A nanobody against a Bypass-of-forespore C N-terminal domain

The surface covered by this nanobody was made mostly of β-strands, with leucine, valine and isoleucine set among charged side chains. It belonged to a Bypass-of-forespore C N-terminal domain-containing protein from Bacillaceae. Nothing was measured in a laboratory: every structure and outcome here was computed.

Target: MNWTIAVVFMICFMTSSAYMLKETEGQKLAMTVQNGPHQVRVTLLETDGNGQLRKTVYDEVIWAMEDFWAKYKNYQLVDMSKEEVIFEKRK

Starting nanobody: QVQLVESGGGLVQSGDSLRLSCTASGRTLSGFDVGWYRQAPGKRRELVADIFTSGITIYADSVKGRFTISRDNTKDTVYLQMNSLKPEDTAVYYCNAFSPNGRDNYWGKGTQVTVSS

A model of the two together, with the target as the first chain:
Amino acid sequence: MNWTIAVVFMICFMTSSAYMLKETEGQKLAMTVQNGPHQVRVTLLETDGNGQLRKTVYDEVIWAMEDFWAKYKNYQLVDMSKEEVIFEKRK
Amino acid sequence: QVQLVESGGGLVQSGDSLRLSCTASGRTLSGFDVGWYRQAPGKRRELVADIFTSGITIYADSVKGRFTISRDNTKDTVYLQMNSLKPEDTAVYYCNAFSPNGRDNYWGKGTQVTVSS
């Protein structure tokens, strides 16, 4: 958990400066989930082999951050907050 | 009820620029994820660009470097600046707004963009 969160923050910093602070949105989300299950909006951005971009949006209840990150291990994190987590994947 | 209104479409020549606008009647687009989609005859509707509430933008590969999505909260408007237009960009362009509470998903009726060679 801790190293995964640190790696995610490092990657987010390299793509966006808003995500590298110690009190980042990732740490805030993890603390929120620690206090009980928390609903977020998940957005999946997928580019197919033809370069077409698809967006899928749904609500998910996060019971444990470790399980949430494992579920999306094949996606790259684009952005996150207490309300929304955005992932992308290229095929 | 919210109505999305697109404007700025038209007939242009290859290499020209157009700027599409999307506004909402009856409430602000502040706090919405807003996307531009397009659909050419005989093809599926495809996502062209999206701007999230955080300000992060994403683009389809076919438009990267040519199109720019932006948001002006003072005018409650989302724009799609389309530069270096190609005949392949010919389509009806639709604005989509997805609310922060997850219950509201709004579409405009579309604006035609036609790029002649």

Numbering ran sequentially along each chain, without an antibody scheme. Each variant was made from the best design so far, the parent, and compared with it.

With F98→Q in the binder's CDR3, predicted affinity rose. Glutamine lay against target V57, as phenylalanine had, and framework D61 gained a backbone hydrogen bond to target G51. This site evidently needed no aromatic ring, and the variant became the parent.

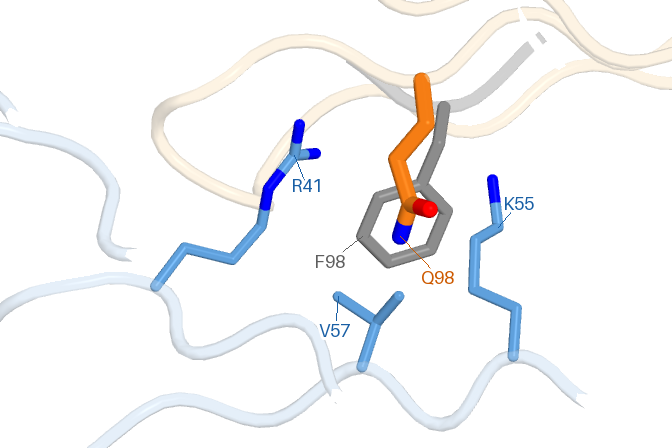
F98→Q near target R41, K55 and V57, with the old side chain gray, the new one orange and target residues blue. These views use one predicted model apiece and draw its polar contacts as dashes; the text counts only contacts that most of the models share.

F52→H in CDR2 came out far behind in the prediction. Phenylalanine had covered target T43, L45 and I86, whereas the variant could not be placed reliably. The smaller, more polar ring was probably a poor match for this largely nonpolar patch.

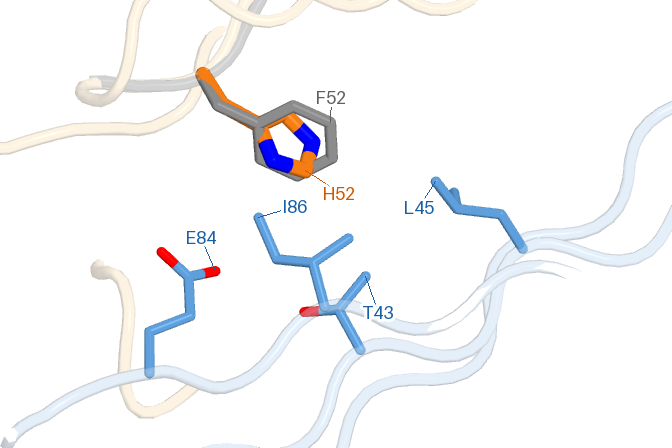
F52→H, laid onto the parent's pose, near target T43, L45 and I86.

I58→W, also in CDR2, made binding far less likely, by the model. Isoleucine had rested on target L45 and L53. No dependable complex emerged with tryptophan, perhaps because it was too bulky for the space beside these leucines.

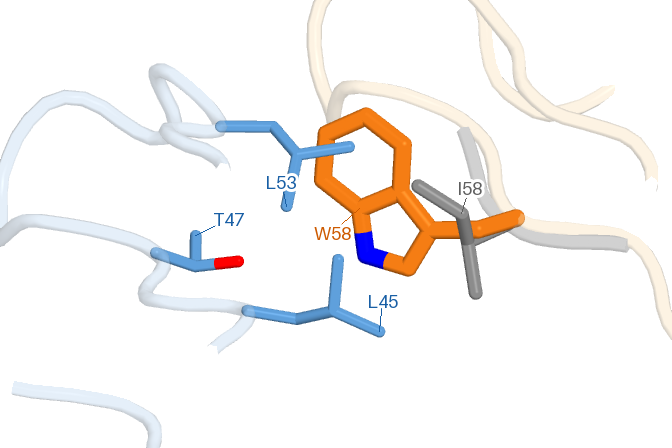
I58→W, laid onto the parent's pose, near target L45, T47 and L53.

I58→P + P100→L came out ahead in the prediction and became the parent. The compact proline kept both leucine contacts. In CDR3, P100 had only grazed target R41, E83 and E84; leucine lay against both glutamates and made a backbone hydrogen bond to R41. Binder E46 also met target Q52, while D61 lost a salt bridge to target R90. Neither change was tested alone.

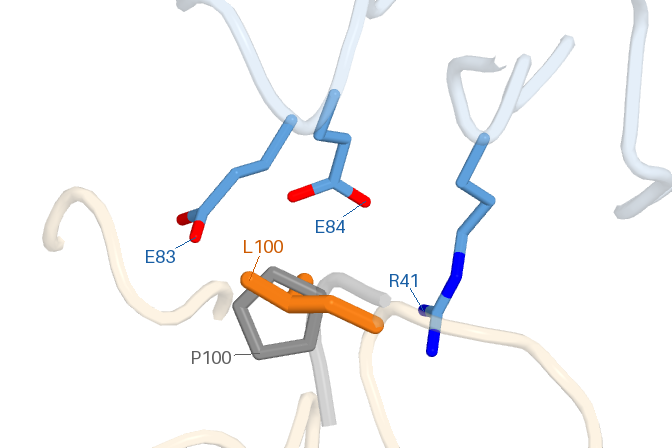
P100→L near target R41, E83 and E84.

I56→N in CDR2 left predicted affinity about level, and the parent stayed. Asparagine touched target V78 where isoleucine had touched D79. The D61 salt bridge returned and the E46 contact went, so these exchanges may have balanced out.

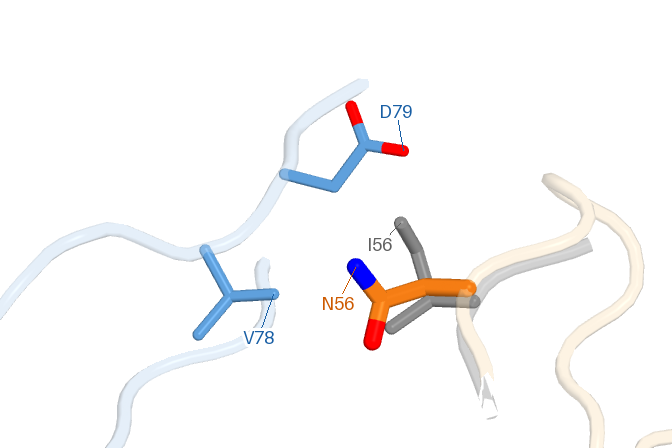
I56→N near target V78 and D79.

For I56→Y + G102→A, predicted affinity rose. In place of isoleucine's contact with target D79, tyrosine reached L45 and V78 and hydrogen-bonded to E88, a ring with a hydroxyl suiting such mixed surroundings. In CDR3, G102 had brushed target R41 and D59, and alanine made no lasting contact. Binder R103 and D61 gained salt bridges to target D59 and R90, respectively. Both changes were carried forward, their separate contributions unknown.

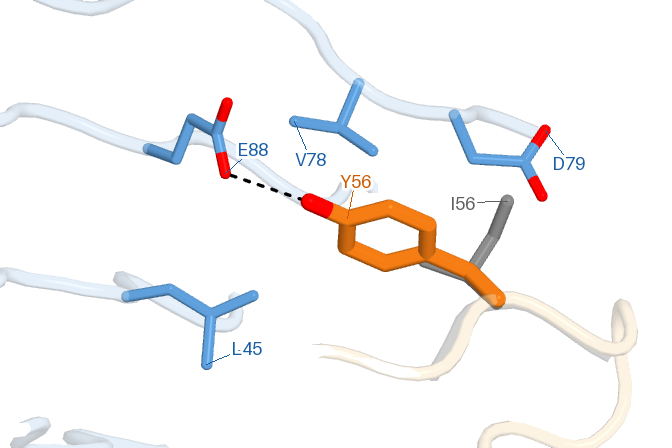
I56→Y near target L45, V78, D79 and E88.

After D33→F in CDR1, predicted affinity fell sharply. The aspartate had sat close to target E84, an apparent repulsion, yet phenylalanine gave no credible complex. A large nonpolar ring may have been ill suited to this charged spot near target R41.

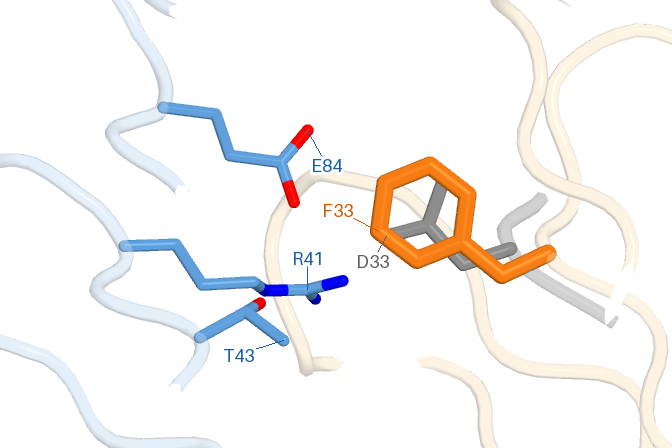
D33→F near target R41, T43 and E84.

D33→G + L100→I came out behind in the prediction. Glycine removed the like-charge pairing with target E84 but made no stable contact of its own. Isoleucine shifted position 100 from target E84 to E83, with a backbone hydrogen bond to R41. Either change could have been responsible, but again removing the aspartate brought no gain.

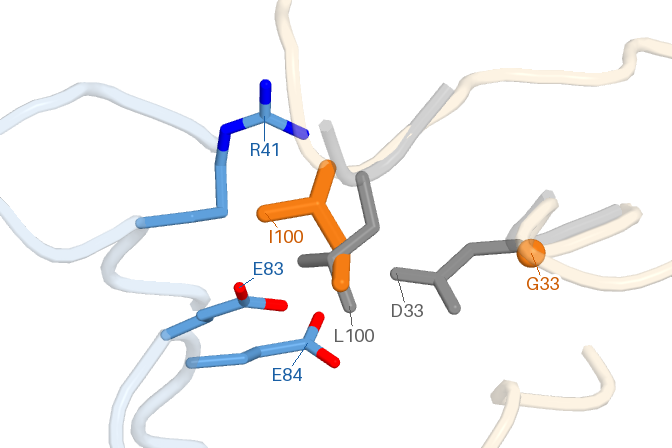
D33→G + L100→I near target R41, E83 and E84.

F52→P + S99→T was far less likely to bind, by the model. Of phenylalanine's three partners, proline only skimmed target I86. In CDR3, threonine lost the backbone hydrogen bond that S99 had made to target R41, and the R103 salt bridge also went. Both sites had lost contact, so the cost could not be assigned to one.

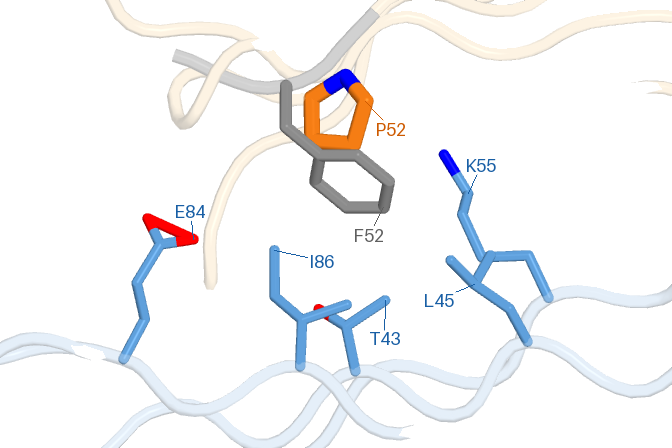
F52→P near target T43, L45 and I86.

With F52→R + Y56→L, predicted affinity fell steeply. The model found no convincing placement for a binder lacking both rings that had met target L45. Arginine would bring charge to a nonpolar patch, and leucine could not repeat tyrosine's hydrogen bond to target E88; either might have mattered.

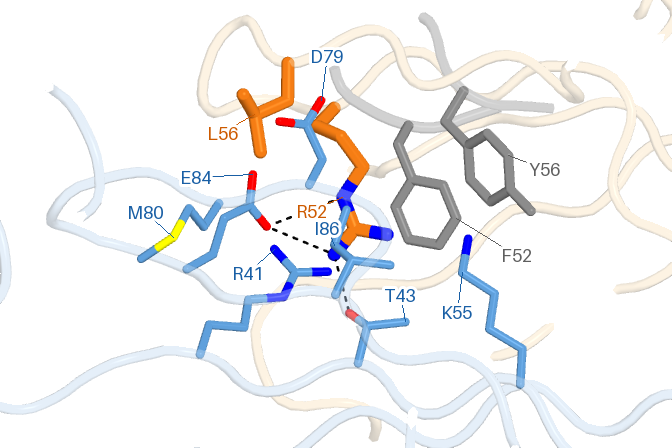
F52→R + Y56→L, laid onto the parent's pose, near target T43, D79 and I86.

F52→Q + L100→K lowered predicted affinity. Glutamine held on to target I86 but lost T43 and L45. Lysine gave up leucine's contact with target E84 and hardly reached R41 or E83, forming no salt bridge despite the nearby acids. The contacts did not explain why this loss was milder than with histidine at 52.

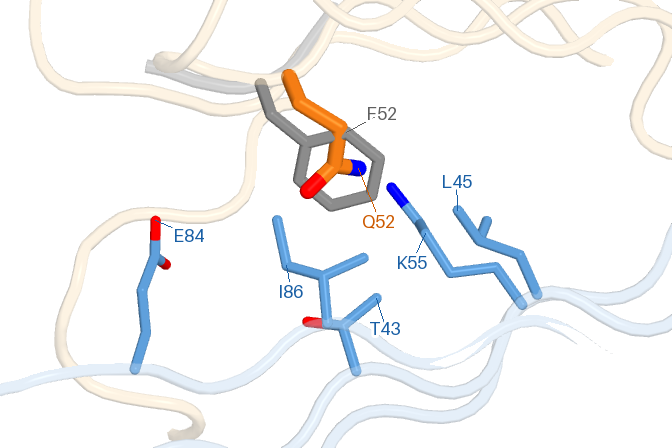
F52→Q near target T43, L45 and I86.

S54→Y + Y56→K, both in CDR2, came out far behind in the prediction. Y54 leaned on target D79 without serine's hydrogen bond, while K56 kept target V78 but lost L45 and E88. L100 regained a backbone bond to target R41, and R103 lost its salt bridge. Giving up both CDR2 hydrogen bonds plausibly contributed.

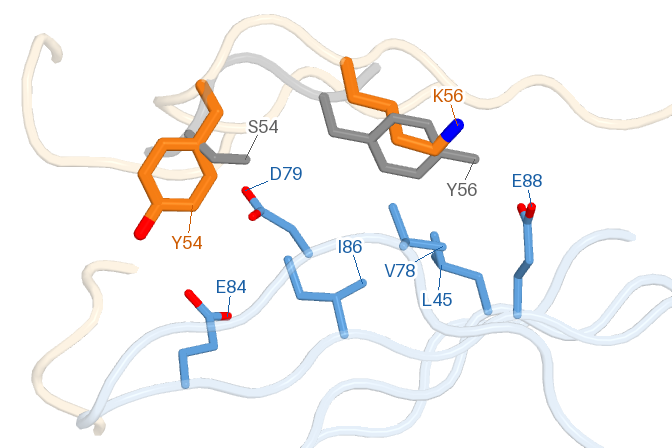
S54→Y + Y56→K near target L45, V78, D79 and E88.

D50→E + Y59→E in CDR2 was less likely to bind, by the model. E50 preserved aspartate's salt bridge to target K55, and E59 stayed at the fringe of target L53, as tyrosine had. Binder E46 even gained a hydrogen bond to target Q52. These contacts left the decline unexplained.

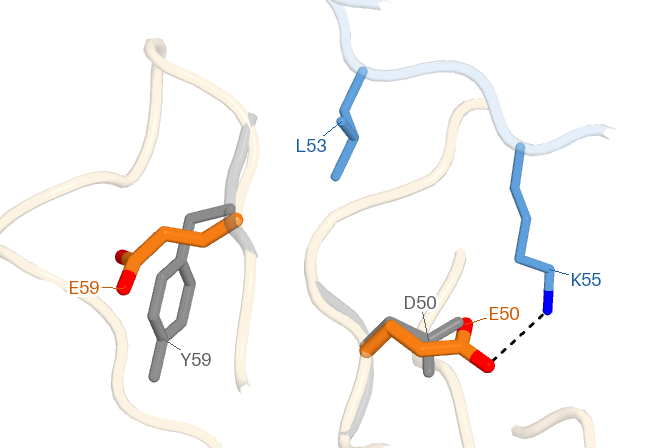
D50→E + Y59→E near target L53 and K55.

For D33→F + Y56→L, predicted affinity dropped far below the parent's. No reliable complex remained to compare with tyrosine's contacts at target L45, V78 and E88. Since D33→F had done as much alone, the variant revealed little about leucine at 56.

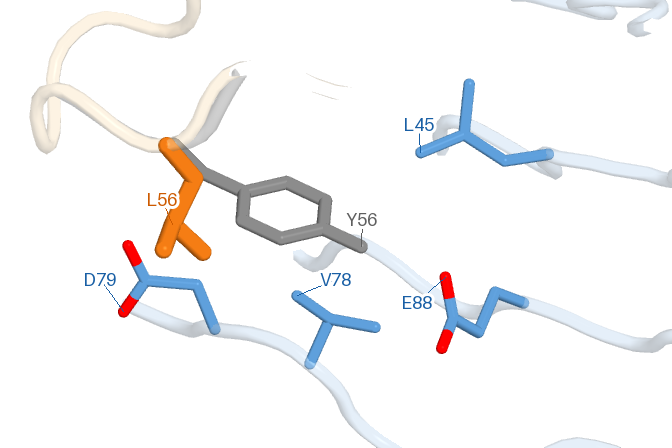
Y56→L, laid onto the parent's pose, near target L45, V78, D79 and E88.

G31→S + S54→N came out ahead in the prediction and became the parent. Position 31, in CDR1, had no persistent target contact before or after. Asparagine kept serine's hydrogen bond to target D79 and also lay against that residue. In CDR3, Q98 settled on target V57 and A102 on V57 and Y58, although R103 lost its salt bridge. A closer fit at D79 may have helped, but an indirect effect of S31 remained possible.

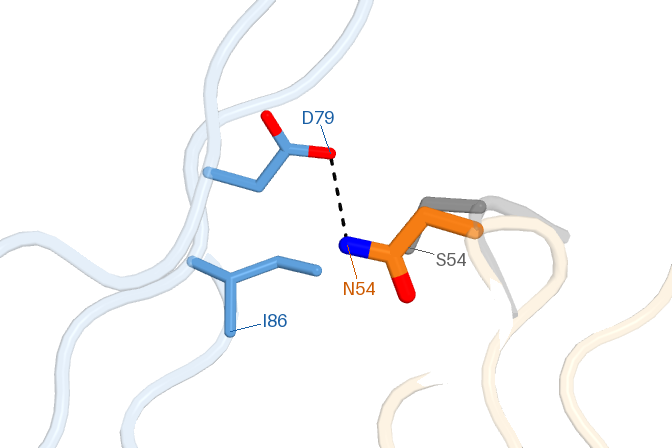
S54→N near target D79 and I86.

T53→I in CDR2 made little difference to predicted affinity and was not kept. Threonine had only brushed target E84, and isoleucine found no regular partner, suggesting that this position contributed little.

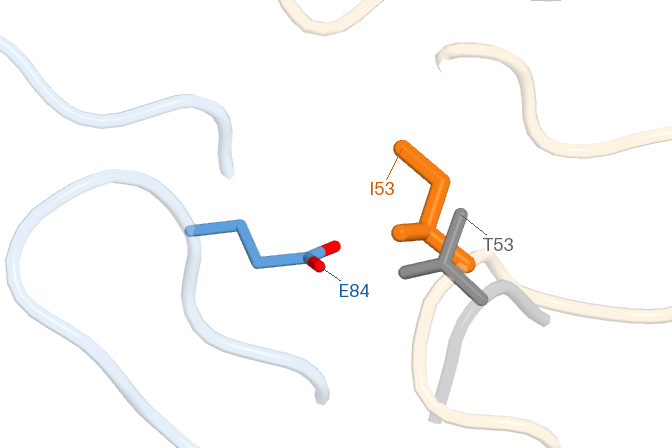
T53→I near target E84.

With F52→W + N54→S, predicted affinity fell heavily, and the binder could not be positioned with confidence. Serine at 54 had bonded to target D79 in earlier parents, so tryptophan was the likelier cause. It may have been too large for phenylalanine's place over target T43, L45 and I86.

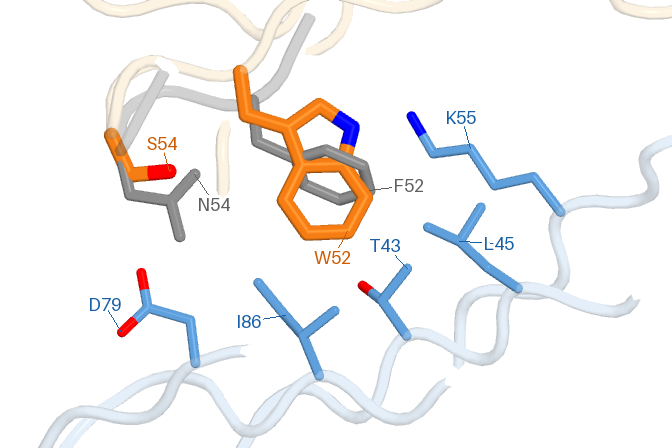
F52→W + N54→S, laid onto the parent's pose, near target T43, L45, D79 and I86.

The best design overall carried G31→S + S54→N + I56→Y + I58→P + F98→Q + P100→L + G102→A. It came out far ahead of the start in the prediction, with a confidently modelled interface.

Final nanobody: QVQLVESGGGLVQSGDSLRLSCTASGRTLSSFDVGWYRQAPGKRRELVADIFTNGYTPYADSVKGRFTISRDNTKDTVYLQMNSLKPEDTAVYYCNAQSLNARDNYWGKGTQVTVSS

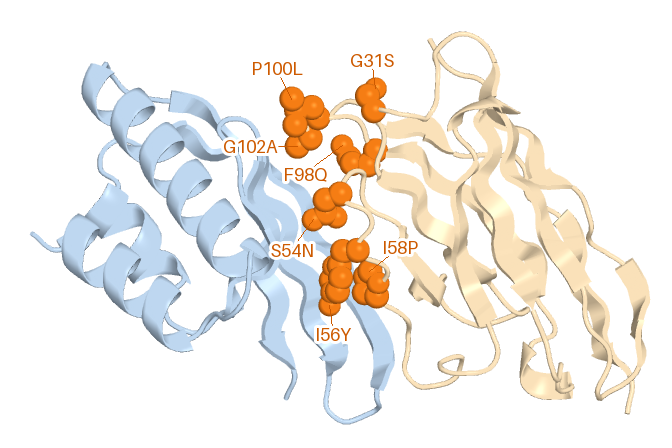
The whole final complex, with the target pale blue, the binder pale orange and side chains that differ from the start as orange spheres.

The predictions favored a binder that surrounded target L45 with three CDR2 side chains: phenylalanine at 52, also covering T43 and I86; tyrosine at 56, reaching V78 and E88; and a compact nonpolar residue at 58, which shared target L53 with framework L47. Around these, they favored a small hydrogen-bonding residue at 54 for target D79, and aspartates at 33, 50 and 61, which in the final model paired with target R41, K55 and R90, respectively. In CDR3, the preferred arrangement had glutamine at 98 against target V57, leucine at 100 along E83 and E84, and backbone hydrogen bonds from S99 to R41 and from A102 to D59. The predictions argued against a bulky ring at 33 or 58 and against replacing F52, since every variant that did so came out behind.